# A nanobody against a bacterial monooxygenase

## The covered surface

The binder covers a patch of helix, loop and strand on a bacterial antibiotic biosynthesis monooxygenase. All structures and outcomes here are computed predictions, so experiments might show something different.

Target sequence: MAVRIIIDRKVKKGKEAEFAKLLRELRSKVVPSKGYISGETLRSLNDHSNYIVITTWESVDEWKAWEKNPERKKVQAKIDKLMARPTRTKVYVHA

Starting nanobody (VHH): QLQLVESGGGLVQAGGSLRLSCTASGSTDIMGWFRQGPGKEREFVAYINRSRSRIYYADSVKGRFTISRDNAKNTLYLQMNSLKSEDTAVYYCAALDTYPGRWKKVWGKGTRVTVSS

Computed backbone of the complex, before any changes:
């Protein structure tokens, strides 16, 4: 069953350009992943430090395999340093 | 919308070689090959970025397959050497189609490779 992952991030003031660079790096590392379908980055209209990434996978297990991927973890660790609070992640299916 | 067209599939003896091609309708950064054998799920084979600084292979094909690209022609290649019966599959070209703020993996229709023993 296909899933959508919503990744909610708040970026430290002044770190937006570095964050965007790291997101592009994640995008290039995810391509070989089994089950990867697509991604989208949104920025809050009311709070420009607040970003949502919506990523779509063929299954939750394939998303979980990506979460554990060592190359993903290396980039995620750099992203974590730029966050004003811990990243929030939720998994959804189509209603 | 980005379109991908594969060619070069066919019947080959075990130990033989084939070269697959995939032409993209436009410029793209990440391109790669996946395959689906009979009764199996689609699996990753190899990928390459535009600058060729990042090239990755599945363990099952390392040392036998070489991925390459011609950026002027928007064409991706897979040189397959020392073919084995387990390499029999439909081979799919894939690329990352990008838009402002969005991206998705796009697939070709595939080209069949049959390795006879």
């Amino acid at each position: 069953m296909a899933v959508r992952i919503i990744i909610d991030r708040k970026v430290k003031k002044g770190k937006e350009a570095e964050f965007a660079k790291l997101l592009r790096e994640l995008r290039s590392k995810v391509v070989p992943s089994k089950g990867y379908i697509s991604g989208e980055t949104l920025r809050s209209l009311n709070d420009h430090s607040n970003y949502i990434v919506i990523t779509t996978w063929e299954s939750v297990d394939e998303w979980k395999a990506w979460e554990k991927n060592p190359e993903r973890k290396k980039v995620q660790a750099k992203i974590d340093k730029l966050m004003a609070r811990p990243t929030r992640t939720k998994v959804y299916v189509h209603a | 919308q980005l379109q991908l067209v594969e060619s070069g599939g066919g019947l080959v003896q075990a130990g033989g070689s084939l070269r697959l091609s995939c032409t993209a309708s436009g410029s793209t950064d990440i391109m790669g090959w996946f395959r689906q054998g009979p009764g199996k799920e689609r699996e990753f084979v190899a990928y390459i970025n535009r600058s060729r600084s990042r090239i990755y292979y599945a363990d099952s094909v390392k040392g036998r397959f070489t991925i390459s690209r011609d950026n002027a022609k928007n064409t991706l290649y897979l040189q397959m050497n020392s073919l084995k019966s387990e390499d029999t599959a439909v081979y799919y070209c894939a690329a990352l189609d990008t838009y402002p703020g969005r991206w998705k993996k796009v697939w070709g229709k595939g080209t069949r490779v049959t390795v006879s023993s």

Numbering runs sequentially along each chain, with no antibody scheme. At the start, binder I30, R54 and L96 face the target helix around R27 to V31. Binder F34, F44 and Y47 surround target P32 in the loop, and binder E41 pairs with target K34. Binder G101 to K105, in the CDR3 loop, follow the target strand from T41 back to I37.

Each step makes one or more swaps in the binder and is compared with the baseline, the best design so far.

## The strand and its neighbouring helix

Q: What is the expected effect of R102K with W103H on binding?

A: They are expected to diminish it, so the baseline stays. K102 still rests against target E40. H103 keeps the backbone hydrogen bond to target G39 and adds a bond to R27, but loses tryptophan's bond to target Y36 and its packing from there to T41. The smaller ring is the likelier cause, though the swaps are not separated.

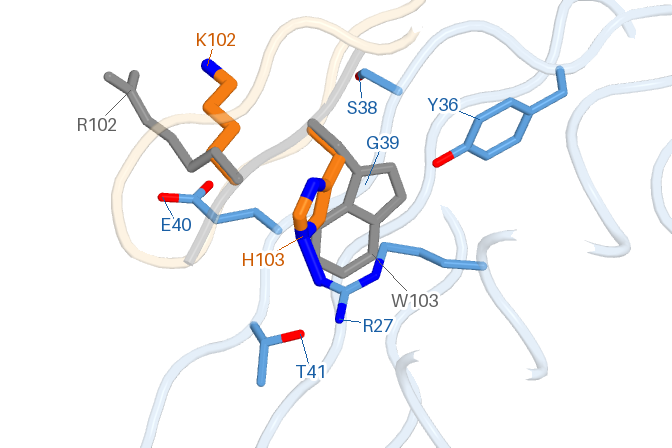
W103H and R102K beside target R27, Y36 and S38 to T41, with old side chains gray, new ones orange and target residues blue. Dashes in these pictures mark polar contacts in a single prediction; only those that persist from model to model count as bonds in the text.

Q: I30A with Y56H: keep or toss?

A: Keep; predicted binding improves, and both enter the baseline. A30 touches target S28 and V31 just as isoleucine does. Position 56 gives up a faint contact with target K29, which binder R54 now leans against. A smaller residue at 30 may let the helix settle more comfortably, but neither swap can take the credit alone.

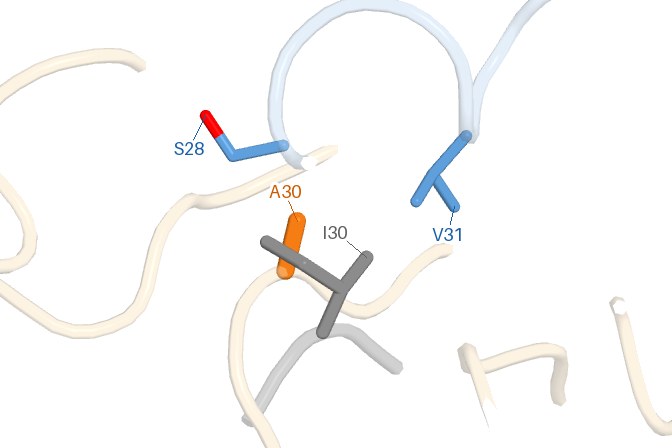
I30A beside target S28 and V31.

Q: Is binding better after G101R with R102E, or not?

A: It is predicted to be far worse, and the pair is dropped. In the baseline, G101 makes a backbone hydrogen bond to target T41, and R102 lies against target E40. The variant cannot be placed reliably. Arginine may crowd a spot suited to glycine, and glutamate may repel target E40.

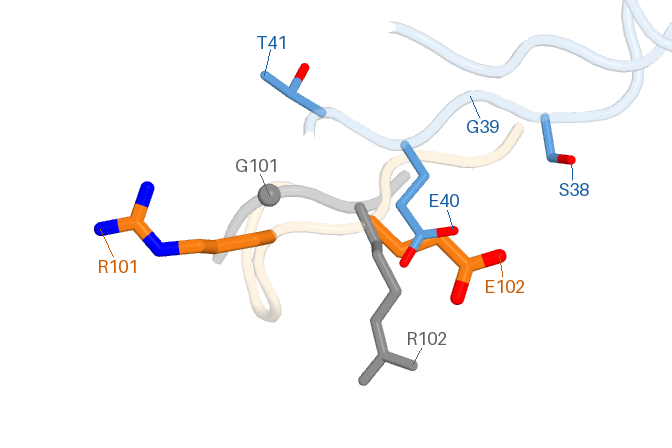
G101R and R102E beside target S38 to T41.

Q: What would you expect G101A with R102S to do to binding strength, if anything?

A: Probably weaken it greatly, so the baseline holds. Even these small side chains leave no dependable binding arrangement in place of the contacts with target T41 and E40. Position 101 may need glycine's backbone freedom, although losing R102 could also matter.

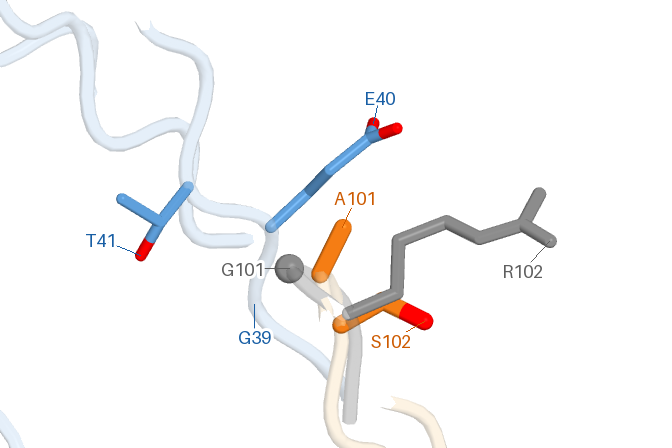
G101A and R102S beside target G39, E40 and T41.

Q: In short, how should D29T with W103T affect binding?

A: The prediction is weaker binding, and neither is kept. T29 loses aspartate's glancing contact with target R24 and S28. T103 hydrogen-bonds to target Y36 and G39, but its packing shrinks to target R27 alone. Binder A30, R54 and L96 also lose helix contacts, which suggests a wider loosening.

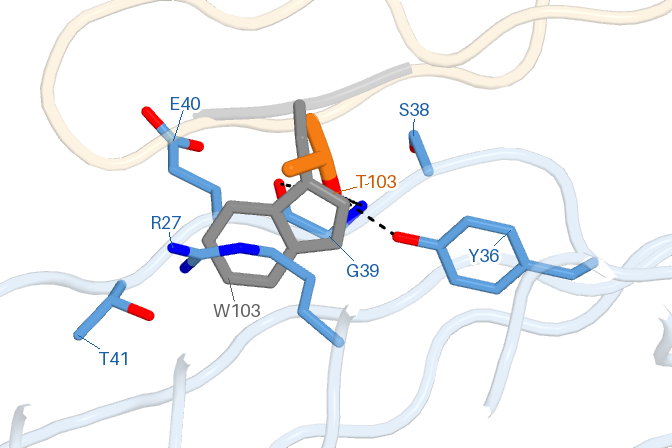
W103T beside target R27, Y36 and S38 to T41.

Q: K105R: keep or toss, binding-wise?

A: Toss; modelled binding worsens. Arginine preserves lysine's bonds to the target backbone at V31, S33 and I37 and still lies against target Y36. It even adds a bond to that residue's backbone, while binder R102 gains a salt bridge to target E40. These contacts do not explain the decline.

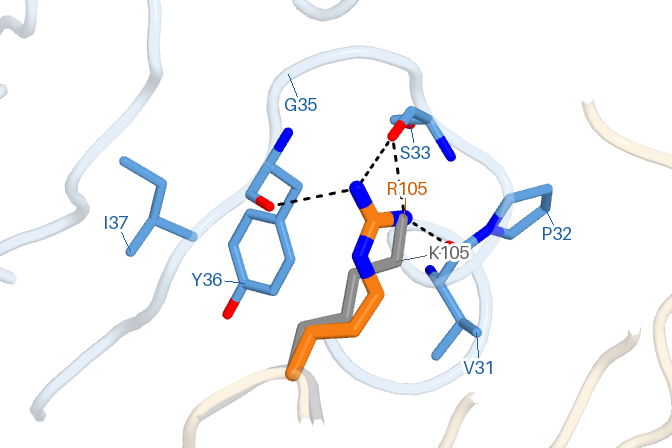
K105R beside target V31, P32, S33, Y36 and I37.

## The patch around target V31 and Y36

Q: Does binding improve after G32D with Y47F, or not?

A: No, it is computed to be far worse, and both are discarded. In the baseline, binder G32 grazes target V31, while Y47 sits against target S28 and P32 and hydrogen-bonds to the S28 backbone. The variant has no trustworthy placement. Phenylalanine lacks the hydroxyl likely to make that bond, and aspartate may bury a charge beside valine.

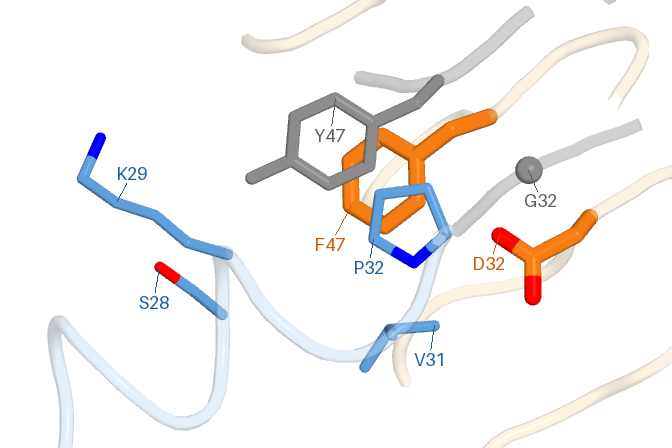
G32D and Y47F beside target S28, K29, V31 and P32.

Q: What might L96Q with W103P do to the strength of binding?

A: Probably weaken it sharply, so neither carries forward. Baseline L96 covers target R27, V31 and Y36, next to the surface under binder W103. With the swaps, the binder's position becomes uncertain. Glutamine makes a greasy contact polar, and proline lacks both the large ring and the backbone NH that could pair with target G39.

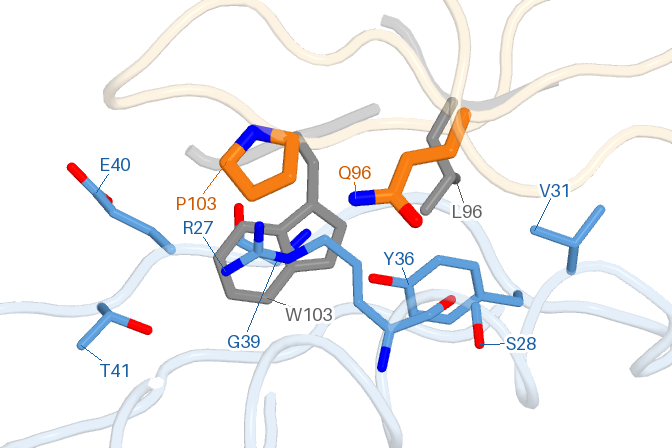
L96Q and W103P laid onto the earlier design's pose, near target R27, V31, Y36 and G39 to T41.

Q: What effect on binding is expected from A30V with W103Q?

A: Binding is expected to diminish, leaving the baseline unchanged. Binder V30 touches target S28 and V31 as alanine does. Q103 retains the bonds to target Y36 and G39 but no longer reaches E40 or T41. Binder K105 gains contact with target V31, while binder Y47 and R54 lose their hold on target S28 and K29, respectively. Either swap could contribute.

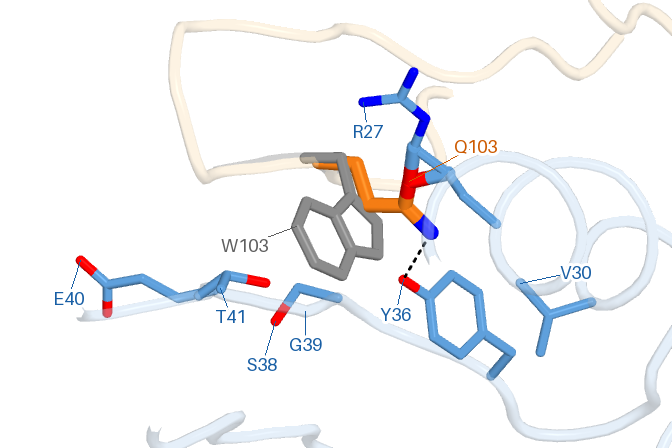
W103Q beside target R27, V30, Y36 and S38 to T41.

Q: L96D with W103N: keep or toss?

A: Toss; predicted binding worsens greatly. Leucine and tryptophan together cover target R27, V31, Y36 and part of the strand, and no convincing complex emerges without them. Short polar replacements probably shield this surface poorly, and aspartate would be costly to pull out of water.

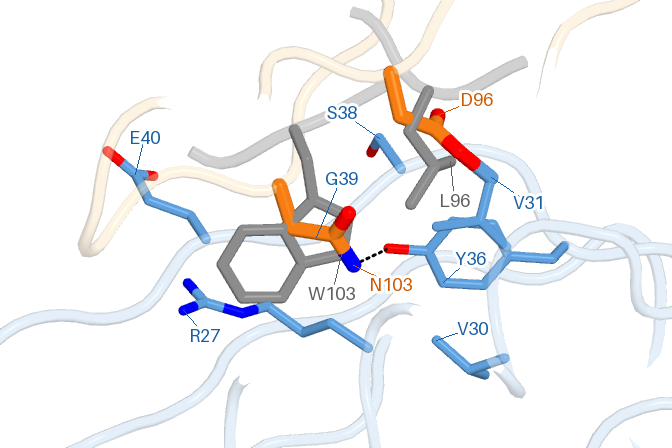
L96D and W103N beside target R27, V31, Y36 and S38 to E40.

Q: Is binding better with G101L and W103Y, or not?

A: It is modelled as far worse, so the baseline stands. The variant's placement is too uncertain to tell whether the bond from 101 to target T41, or any of tryptophan's contacts, survives. Tyrosine is still aromatic, but it may not fill the same space, and leucine adds bulk where glycine has none.

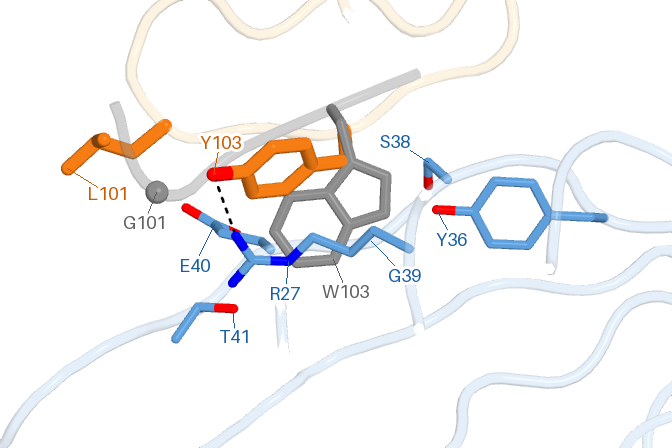
G101L and W103Y beside target R27, Y36 and S38 to T41.

Q: What would you expect R102N with W103R to do to binding?

A: Probably weaken it severely, and both are set aside. The original residues lie along target G39 to T41, with tryptophan also reaching target R27 and Y36. The variant finds no reliable fit. Arginine at 103 may be repelled by target R27, on top of the loss of aromatic packing.

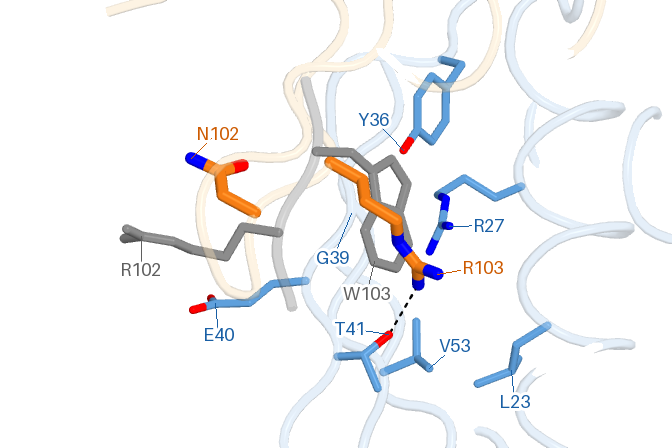
R102N and W103R beside target L23, R27, Y36, G39 to T41 and V53.

Q: Briefly, what is the expected effect of W103Q alone?

A: It is expected to diminish binding, so tryptophan stays. Glutamine keeps the bonds to target Y36 and G39 and adds one to the R27 backbone, yet its packing is confined to target R27. Binder A30 and Y47 also lose contact with target S28. This isolated swap suggests that hydrogen bonds cannot replace tryptophan's broad, flat surface.

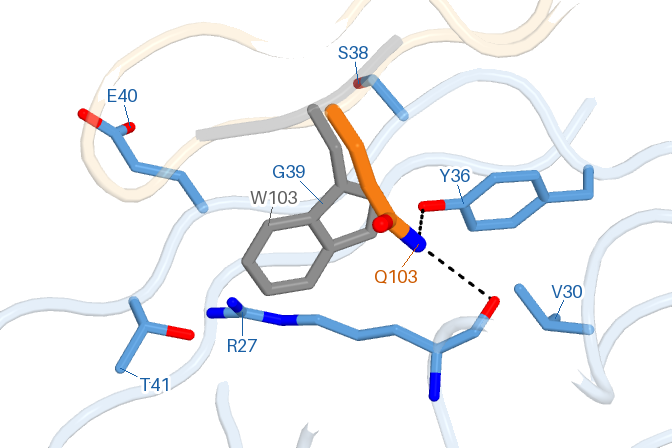
W103Q beside target R27, V30, Y36 and S38 to T41.

Q: A94Y with L96Q: keep or toss, as far as binding goes?

A: Toss; computed binding is far worse. Baseline A94 only brushes target V31, while L96 nestles against target R27, V31 and Y36. The variant cannot be positioned with confidence. Tyrosine may be too large for the space, and glutamine may spoil the nonpolar contact.

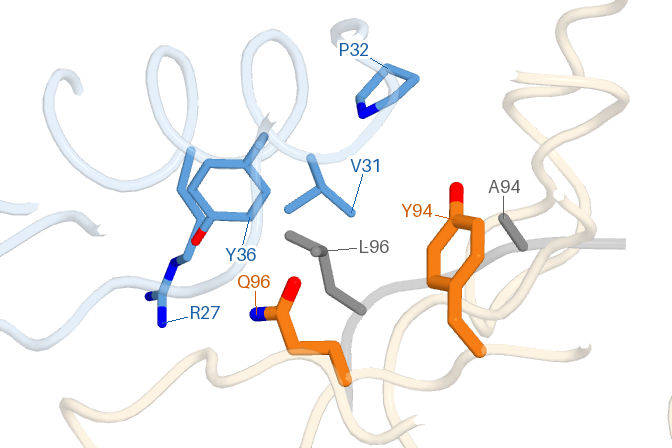
A94Y and L96Q beside target R27, V31, P32 and Y36.

## The helix face around target R27 and K29

Q: Is binding better after R54D, or not?

A: Better, yes, by prediction, and D54 joins the baseline. Arginine forms a salt bridge with target E71, but also presses its positive charge close to target K29. Aspartate gives up that bridge and forms one with K29. Turning repulsion into attraction is the likely reason for the gain.

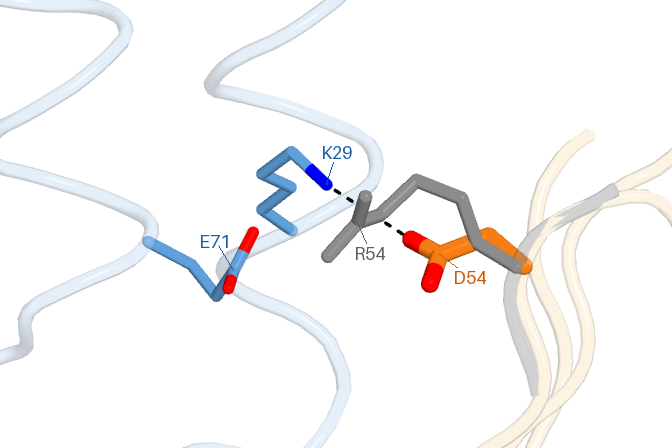
R54D beside target K29 and E71.

Q: What, if anything, would H56Y with T98V do to binding strength?

A: Probably strengthen it, and both are carried forward. Neither old residue has a lasting contact with the target. The restored Y56 just skims target E71, while V98 rests against target R27, plausibly on the nonpolar stem of its side chain. Valine makes the clearer contact, but the step does not isolate it.

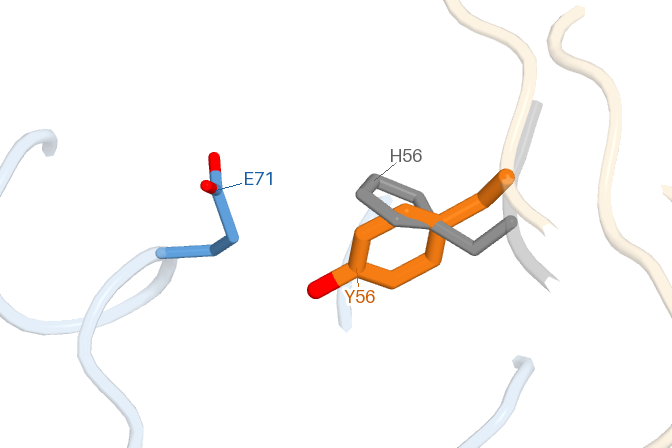
H56Y beside target E71.

Q: How are L96F and G101D together expected to affect binding?

A: They are expected to diminish it greatly, and the baseline is retained. Leucine's fit against target R27, V31 and Y36 and glycine's bond to target T41 give way to an unresolved arrangement. Phenylalanine may be too bulky, and aspartate may disturb the backbone at 101, as other replacements of that glycine might.

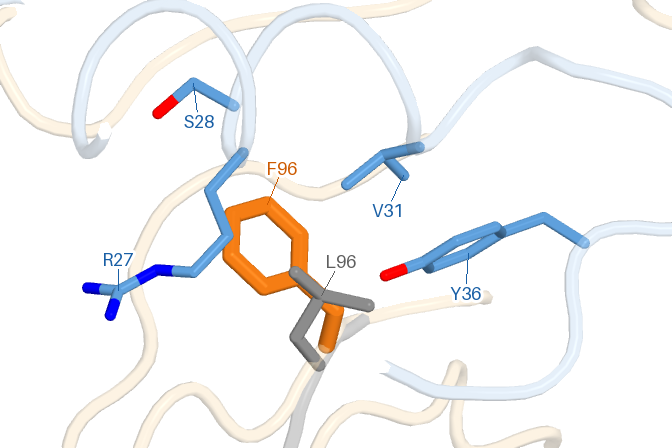
L96F laid onto the earlier design's pose, near target R27, S28, V31 and Y36.

## The whole interface

The best design overall is the baseline set by H56Y with T98V: QLQLVESGGGLVQAGGSLRLSCTASGSTDAMGWFRQGPGKEREFVAYINRSRSDIYYADSVKGRFTISRDNAKNTLYLQMNSLKSEDTAVYYCAALDVYPGRWKKVWGKGTRVTVSS

It differs from the start by I30A, R54D and T98V, since position 56 is tyrosine again. Its predicted binding is far better than the starting design's, and the modelled interface is moderately confident. In this complex, the unchanged binder D29 forms salt bridges with target R24 and R27.

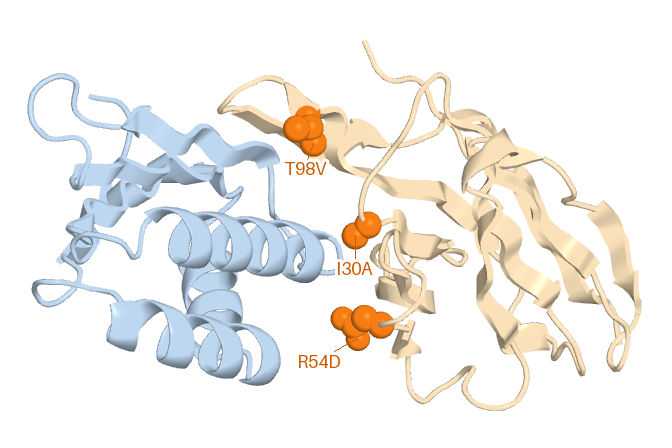
The final complex, with the target pale blue, the binder pale orange and the side chains that differ from the start as orange spheres.

The predictions favor a binder that pairs its backbone with the target strand, joining binder G101, W103 and K105 to target T41, G39 and I37. Single swaps support tryptophan over glutamine at 103 and lysine over arginine at 105. Glycine at 101, arginine at 102 and leucine at 96 also look worth preserving, though that evidence comes only from paired swaps.

Along the helix, the favored design has compact nonpolar side chains at binder positions 30 and 98, with acidic ones at 29 and 54 facing the target's positive charges. At the loop, it keeps aromatic F34, F44 and Y47 around target P32, and binder E41 opposite target K34.

The predictions argue against a positive charge beside target K29 and against any of the tested substitutes for binder W103. More tentatively, they argue against a side chain at binder position 101, polar or bulkier residues at 96, and added charge or bulk at binder positions 32 and 94 next to target V31.